Client: The target is a DUF192 domain-containing protein from Syntrophothermus.

Target sequence: MLVINLTRNQVLAERAVYAGTFWSRFRGWMGKKTAEFGEALLLDPCRSVHTFWMRFPIDVVFVSADGLVVHVIEKMEPFRFSPVVRRAKLVIELPPGVVSRTGTRAGDRLMLQNSGGIFL

Starting minibinder: PFFVHYFYFEGTEEEQVTNIIRDTLREMAAFRAFIPDEDVLKVFSSMLDLINMHEGLTITPERRRELLDRMMEEWRRGNADAAAEIAIDYMREN

In silico complex, binder last:
């Protein structure tokens, strides 16, 4: 699945995984030495996350139901709770540094795309 | 993460924080055999940080230590729900 920042004309991820099922909830970032650029985890529905038992920081992007970025956390440390982001419906977990590299910020419009269509 | 690590709750922010705390401890209790006490302490510390952020509070080191000690005592006794309620009672007294 492709995650695109339309406002910035930047690709956030090329291989995003949708965590809409019980099985995909256990996949997380396990089995990798680090999160690689191009990877992402999509959490839906979601307004808040925690990073307990993570081994590296992640970038976290909070997205409204209509595809707007409403909040961003860069390099969220392990063993933390995020804020509760009331306007969020979807959260995208990314490798650390993706938000900085793409200039992604609140107010940007995202698009999710795969061969089956748009997922927002 | 090897268990559910994300939340979507209805209600006020206080209600959502309450549900986050309760749900987190319920999930931890289901995986108790895999969680060392030092990790549990980190989670409890993060719960107090979440409450303080939501309520705009600061806490004395002595009060923080007292809360953490009580939460750890209840956890070690197998009372995950009681540990959660200590944090929630702290939130409500403000």
């Amino acid at each position: 699945m492709l995650v695109i920042n339309l406002t910035r004309n930047q690709v956030l991820a090329e291989r995003a995984v949708y965590a809409g099922t019980f099985w995909s909830r256990f996949r997380g970032w396990m089995g990798k030495k680090t999160a690689e650029f191009g990877e992402a985890l999509l959490l839906d529905p979601c307004r808040s996350v925690h990073t307990f038992w993570m081994r590296f920081p992640i970038d976290v992007v909070f997205v409204s139901a209509d595809g707007l970025v409403v909040h961003v956390i860069e390099k969220m440390e392990p063993f933390r709770f995020s804020p509760v982001v009331r306007r969020a419906k979807l959260v995208i977990e990314l490798p650390p540094g993706v938000v900085s590299r793409t200039g992604t910020r609140a107010g940007d419009r995202l698009m999710l795309q795969n061969s089956g269509g748009i997922f927002l | 993460p090897f268990f559910v690590h994300y939340f979507y709750f209805e209600g006020t922010e206080e209600e959502q924080v309450t549900n986050i705390i309760r749900d987190t401890l319920r999930e931890m209790a289901a995986f108790r055999a895999f969680i060392p006490d030092e990790d549990v302490l980190k989670v409890f510390s993060s719960m107090l940080d979440l409450i303080n952020m939501h309520e705009g509070l600061t806490i004395t080191p002595e009060r923080r230590r007292e809360l953490l000690d009580r939460m750890m005592e209840e956890w070690r006794r197998g009372n995950a729900d009681a540990a959660a309620e200590i944090a929630i009672d702290y939130m409500r007294e403000n």

Consultant: Every structure and every verdict on binding here comes from prediction, not measurement.

Client: The first round is D39F. The binder's Asp39, in helix 2, hydrogen-bonds to the target's Trp53 and rests against both it and Phe79. Which bin does the prediction choose: stronger binder, weaker binder or no change?

Consultant: Weaker, by a wide margin. Phe39 reaches the same rings but cannot make the hydrogen bond, which probably matters more than added bulk. The binder's Val43 also leaves the target's Phe79, and new contacts elsewhere don't compensate. The starting sequence remains the working design.

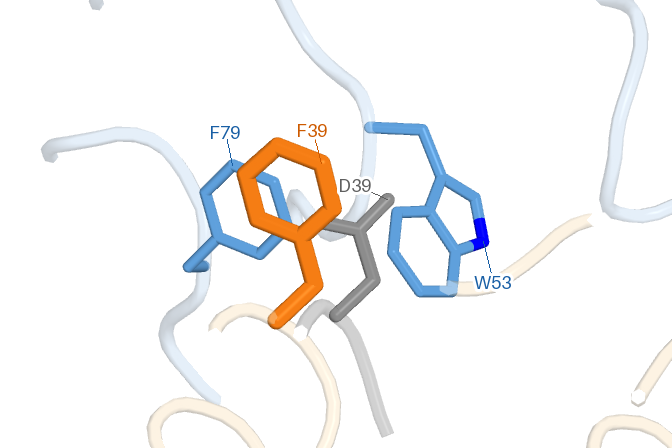
D39F beside the target's Trp53 and Phe79, with the old side chain gray, the new one orange and target residues blue. Dashes in these pictures mark polar contacts in a single prediction; the discussion ignores those that don't recur across predictions.

Client: The binder's Phe9, in the opening loop, hydrogen-bonds through its backbone to the target's Arg47. Is predicted binding lost with F9M?

Consultant: Yes, it declines. Met9 keeps that bond, so the contacts don't explain the drop. Phe9 stays.

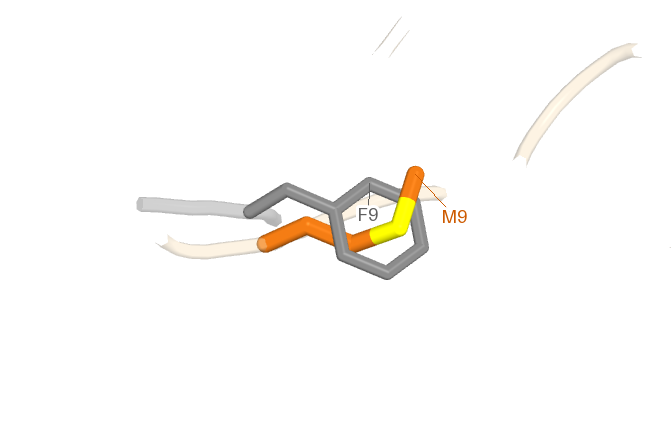
F9M, with no target residue near enough to be drawn.

Client: In helix 1, the binder's Gln16 lies against the target's Val84. Does the Q16Y variant lose affinity in the model?

Consultant: Yes, a great deal. Tyr16 keeps Val84 and also reaches the target's Arg47, but the binder's Val43 parts from the target's Trp53 and Phe79. The larger ring may shift the binder enough to loosen that patch.

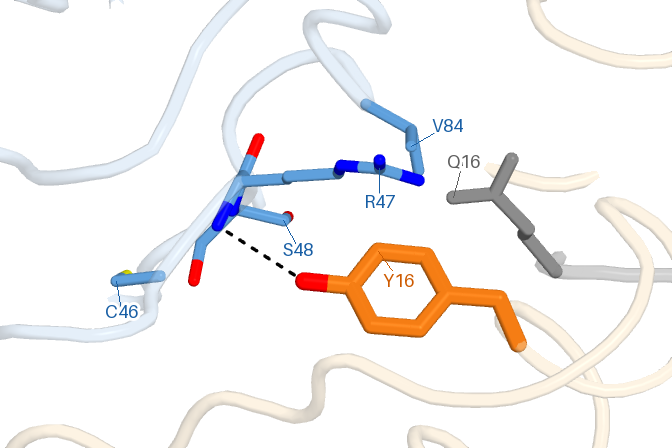
Q16Y near the target's Cys46, Arg47, Ser48 and Val84.

Client: The binder's Leu50, in helix 2, sits on the target's Phe81. Sort L50K: is it expected to be stronger, weaker or unchanged?

Consultant: Much weaker, and the variant cannot be placed reliably on the target. Lysine presumably brings a charge into a spot suited to nonpolar packing.

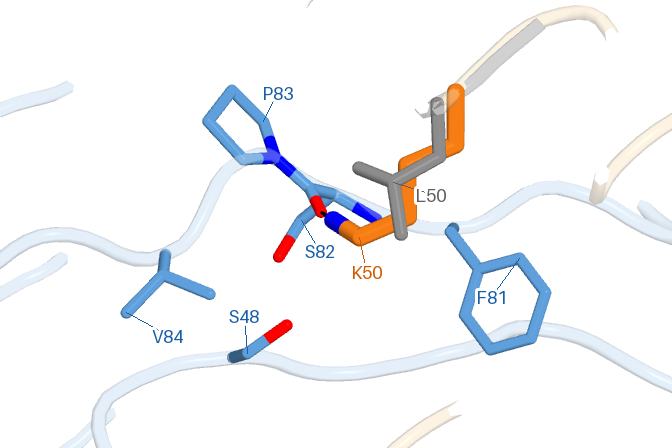
L50K near the target's Phe81, Ser82, Pro83 and Val84.

Client: Back to the binder's Asp39, with its hydrogen bond to the target's Trp53 and contact with Phe79. Is modelled binding lost with D39V?

Consultant: Yes, it falls steeply, and no dependable arrangement emerges. Both a small and a large hydrophobic replacement now fare poorly, which points to the missing hydrogen-bond acceptor more than to size.

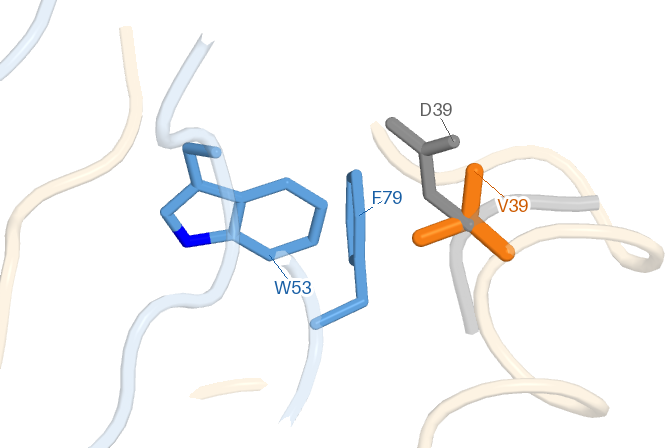
D39V beside the target's Trp53 and Phe79.

Client: Next come V4Y and Y8I together in the binder's opening loop. Val4 touches the target's Arg25, while Tyr8 lies against the target's Pro45, Cys46, Arg47 and Lys89 and hydrogen-bonds to Arg47. Does this variant lose predicted affinity?

Consultant: Yes, it does. Tyr4 meets the target's His50 instead, Ile8 only grazes Arg47, and the binder's Phe7 loses its backbone bond to Arg47. Giving up Tyr8's broad, hydrogen-bonding side chain is a plausible cause, but the mutations can't be separated.

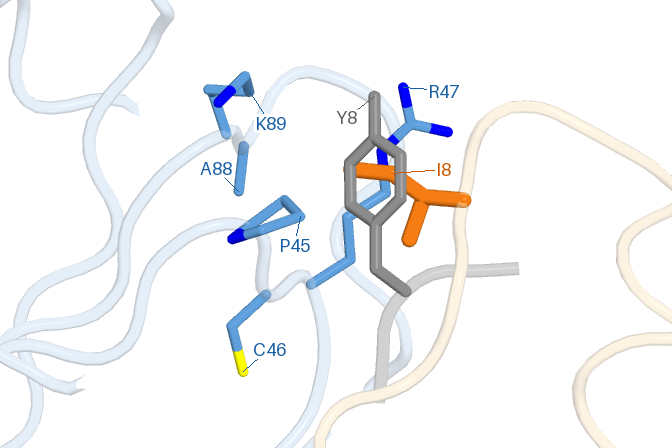
Y8I near the target's Pro45, Cys46, Arg47 and Lys89.

Client: The binder's Ile20, in helix 1, contacts the target's Phe81, and Asp39 still bonds to the target's Trp53. Where does the prediction put I20F with D39L: stronger, weaker or unchanged?

Consultant: Far weaker, with no trustworthy placement. Leucine cannot supply aspartate's hydrogen bond, and phenylalanine might crowd the target's Phe81. Either or both could be responsible.

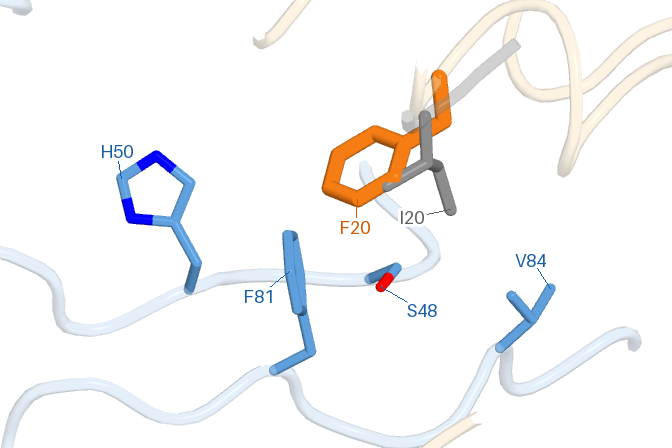
I20F, laid onto the earlier design's pose, near the target's Ser48, His50, Phe81 and Val84.

Client: The binder's Thr24, also in helix 1, touches the target's Phe81. Is computed binding lost with T24A?

Consultant: Yes, it weakens. Ala24 contacts the target's Phe52 as well as Phe81, and the binder's Glu27 gains a hydrogen bond to the target's His50. However, the binder's Tyr6, Phe7 and Gln16 leave the target's Arg25, Phe81 and Val84, respectively. With contacts shifting both ways, the cause is unclear.

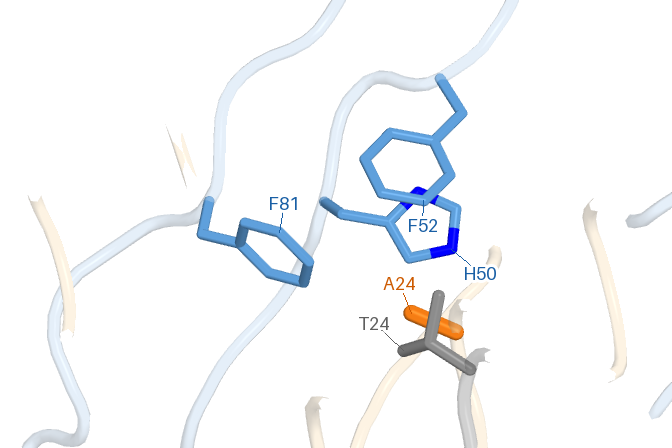
T24A near the target's His50, Phe52 and Phe81.

Client: Returning to the binder's Leu50, which rests on the target's Phe81, does the L50V variant lose affinity in the prediction?

Consultant: Yes, heavily, and its position on the target is uncertain. Valine is nonpolar but shorter and less favorable in a helix, so leucine's reach and shape probably count too.

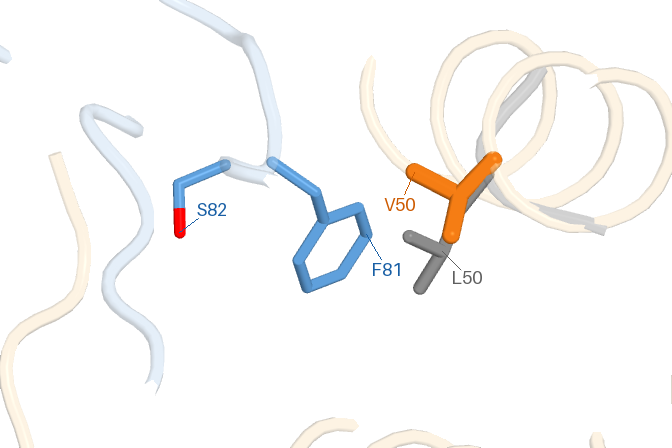
L50V, laid onto the earlier design's pose, near the target's Phe81 and Ser82.

Client: The binder's His5 contacts the target's Leu43 and His50, pairs backbones with His50 and hydrogen-bonds to Glu93. The binder's Met47, in helix 2, touches the target's Phe81. Is H5I with M47R modelled as stronger, weaker or unchanged?

Consultant: Very much weaker, without a credible bound structure. Isoleucine can't reproduce a side-chain bond to Glu93, and arginine puts charge into the nonpolar cluster around Phe81. Their shares of the loss are unknown.

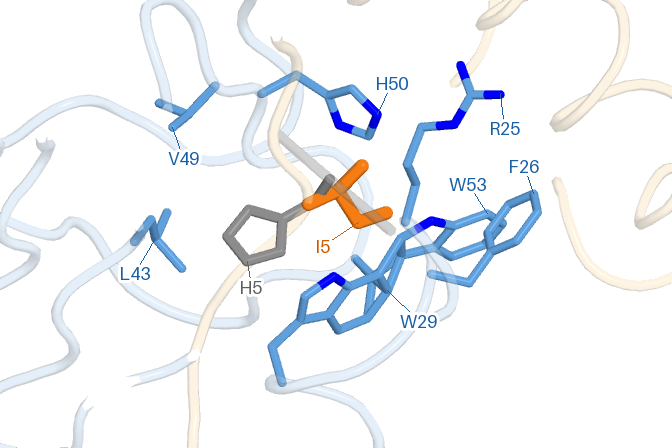
H5I near the target's Arg25, Leu43, Val49 and His50.

Client: The binder's Phe2 only brushes the target's Phe26, and its Thr24 rests on the target's Phe81. Is predicted binding lost with F2Q and T24S?

Consultant: No, it's roughly preserved, and the working design stands. Gln2 stays peripheral. Ser24 touches the target's Phe52 and Phe81, and the binder's Glu27 hydrogen-bonds to the target's His50 and Trp53. The contacts lost with T24A go here too, so they alone can't explain that decline. Keeping a hydroxyl may help, though F2Q clouds the comparison.

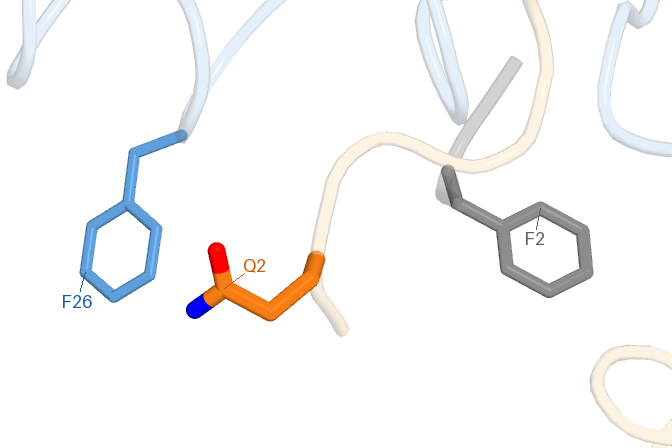
F2Q beside the target's Phe26, with the old binder laid onto the new pose.

Client: Now I35E with D39V. The binder's Ile35, in the loop before helix 2, touches the target's Trp53, the hydrogen-bond partner of Asp39. Does this variant lose modelled affinity?

Consultant: No, affinity is about level, so the working design stays. Val39 lies against the target's Trp53 and Phe79, while Glu35 takes over the hydrogen bond to Trp53. Since D39V alone is predicted to be far weaker, I35E makes up the difference. The tryptophan's ring NH seems to want an acceptor, which either position can provide.

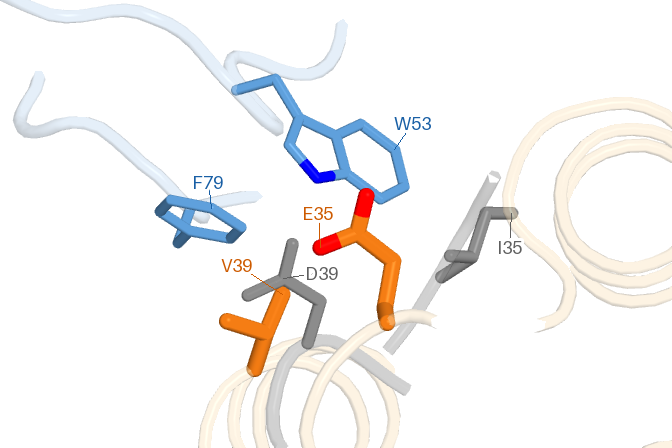
D39V and I35E beside the target's Trp53 and Phe79.

Client: The binder's Pro1 skims the target's Trp29. The binder's Phe7 pairs backbones with the target's Arg47 and Ser48, and contacts Ser48, His50 and Phe81. Which predicted bin takes P1N with F7Y: stronger, weaker or unchanged?

Consultant: Stronger, and this becomes the working design. Asn1 lightly touches the target's Phe26 and Met30. Tyr7 keeps the backbone bonds and the contacts with Ser48 and His50, but leaves Phe81. No new hydrogen bond accounts for the gain, and neither mutation can be credited alone.

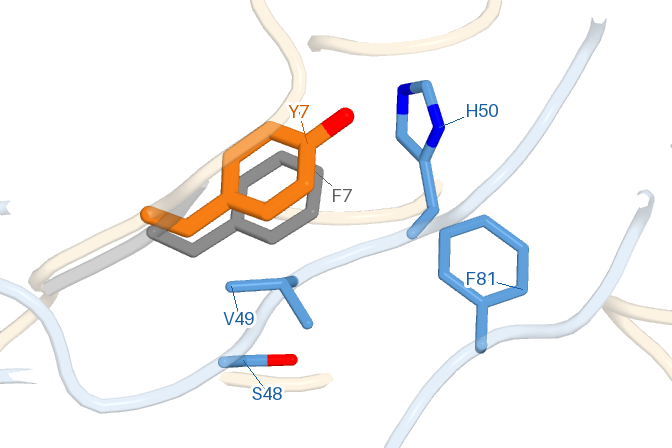
F7Y near the target's Ser48, Val49, His50 and Phe81.

Client: In this working design, the binder's Leu50 still meets the target's Phe81. Is expected binding lost with L50V here?

Consultant: Yes, it drops, though less severely than before. Val50 does touch Phe81, but the binder's Ser46 stops packing against that ring and moves its hydrogen bond from the target's Phe79 backbone to that of Phe81. The binder's Val43 also leaves the target's Trp53. The shorter side chain may seat helix 2 less well.

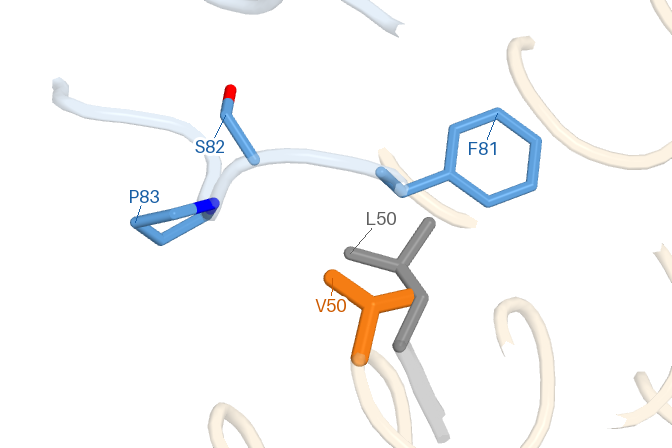
L50V near the target's Phe81, Ser82 and Pro83.

Client: Next, D39L by itself replaces the binder's aspartate that bonds to the target's Trp53 and touches Phe79. Does the variant lose computed affinity?

Consultant: Yes, some is lost. Leu39 packs against both rings, and the binder's Phe2 and Thr24 pick up the target's Phe26 and Phe52, respectively. Extra packing apparently doesn't replace the missing hydrogen bond.

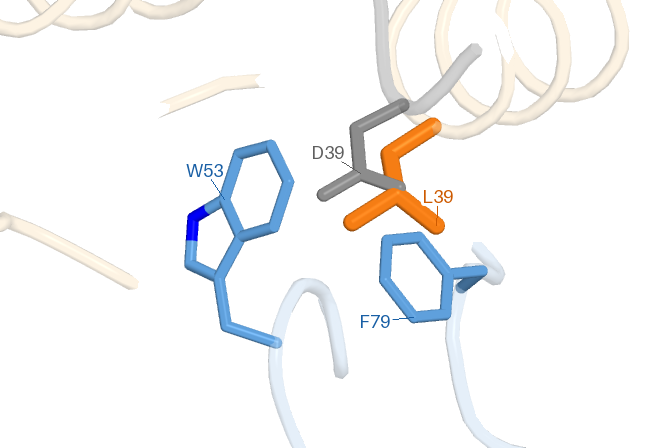
D39L beside the target's Trp53 and Phe79.

Client: The binder's Phe3 leans on the target's Trp53, the same ring Asp39 bonds to. Sort F3E with D39Y by prediction: stronger, weaker or unchanged?

Consultant: Far weaker, and the complex is too uncertain to read contacts from. The pair removes an aromatic neighbor of Trp53 along with its acidic partner. Glu3 apparently offers no rescue like Glu35's, though each mutation's effect is unknown.

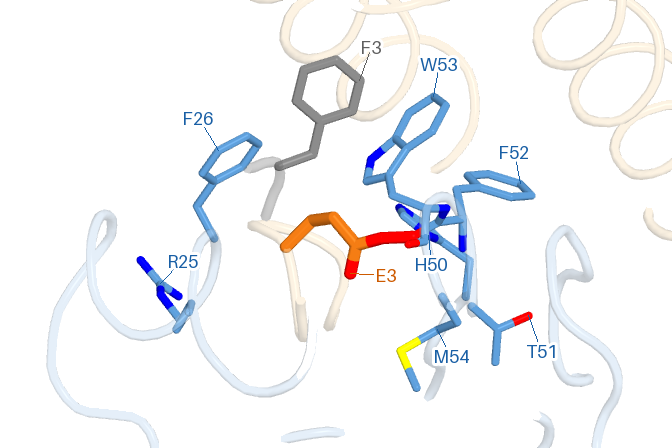
F3E near the target's Phe26, His50, Phe52 and Trp53.

Client: The binder's Val4 touches the target's Arg25 and hydrogen-bonds through its backbone to His50. The binder's Met53, in helix 2, rests on the target's Pro83. Is predicted binding lost with V4E and M53F?

Consultant: No, it's essentially preserved, and neither is carried forward. Glu4 keeps the backbone bond and forms a salt bridge with Arg25, while Phe53 stays on Pro83. The salt bridge may only repay the cost of shedding water, or the mutations may offset each other.

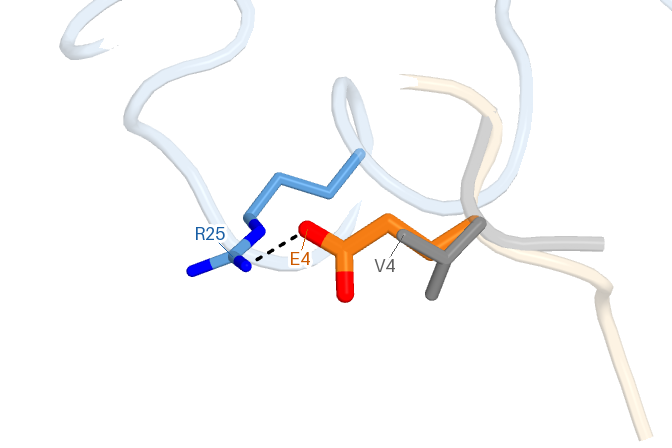
V4E beside the target's Arg25.

Client: In helix 2, the binder's Ser46 contacts the target's Phe52 and Phe81 and hydrogen-bonds to the backbone of Phe79. Does the S46A variant lose affinity in the model?

Consultant: No, it gains affinity and becomes the working design. Ala46 gives up the hydrogen bond but keeps both rings. A methyl group probably suits these aromatic surroundings better than a hydroxyl, and alanine also favors the helix.

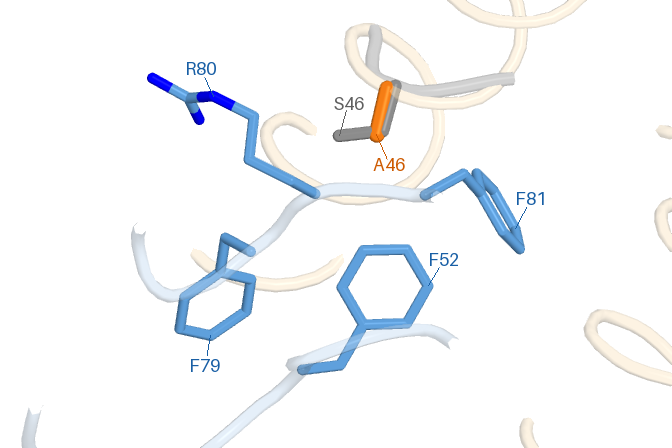
S46A among the target's Phe52, Phe79, Arg80 and Phe81.

Client: The binder's Val43, in helix 2, touches the target's Phe52, Trp53 and Phe79. Is V43I predicted to be stronger, weaker or unchanged?

Consultant: About unchanged, so Val43 stays. Ile43 meets the same rings, while the binder's Phe3 and Tyr7 pick up the target's His50 and Phe81, respectively. There seems to be room for the extra carbon, with no clear benefit.

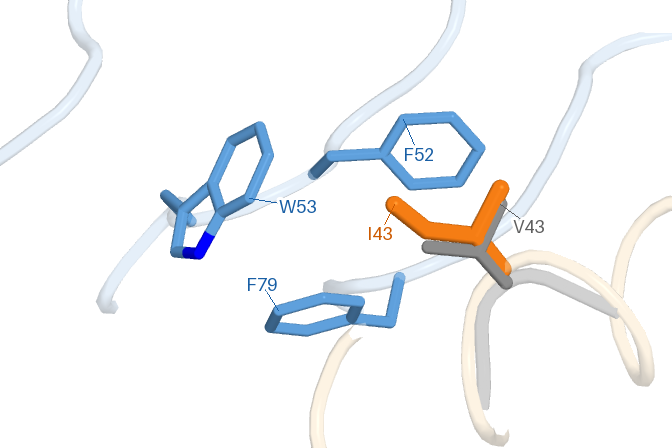
V43I near the target's Phe52, Trp53 and Phe79.

Client: Which design is best overall?

Consultant: The one carrying P1N, F7Y and S46A. It is predicted to bind far better than the start, and its interface is modelled with confidence.

Final sequence: NFFVHYYYFEGTEEEQVTNIIRDTLREMAAFRAFIPDEDVLKVFSAMLDLINMHEGLTITPERRRELLDRMMEEWRRGNADAAAEIAIDYMREN

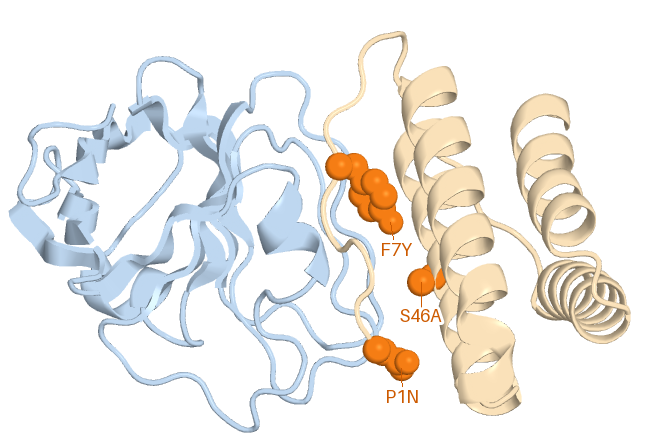
The whole final complex, with the target pale blue, the binder pale orange and side chains that differ from the start as orange spheres.

Client: What does this target want from a binder?

Consultant: The predictions favor nonpolar packing over the target's Phe52, Trp53, Phe79 and Phe81. On the binder, that means valine or isoleucine at 43, alanine over serine at 46, and leucine at 50, with Ile20 and Met47 also covering Phe81. The target's Trp53 appears to need a hydrogen-bond acceptor too, from the binder's Asp39 or alternatively Glu35.

The binder's opening loop carries the other part of the interface, bonding through its backbone to the target's Arg47, Ser48 and His50. The favored design holds His5 toward the target's Glu93 and aromatic residues at binder positions 3 and 6 through 9, though most of these choices are untested in isolation.

The predictions argue against lysine or valine at binder position 50, tyrosine at 16, alanine at 24, methionine at 9, and a hydrophobic residue at 39 unless another acceptor reaches the target's Trp53.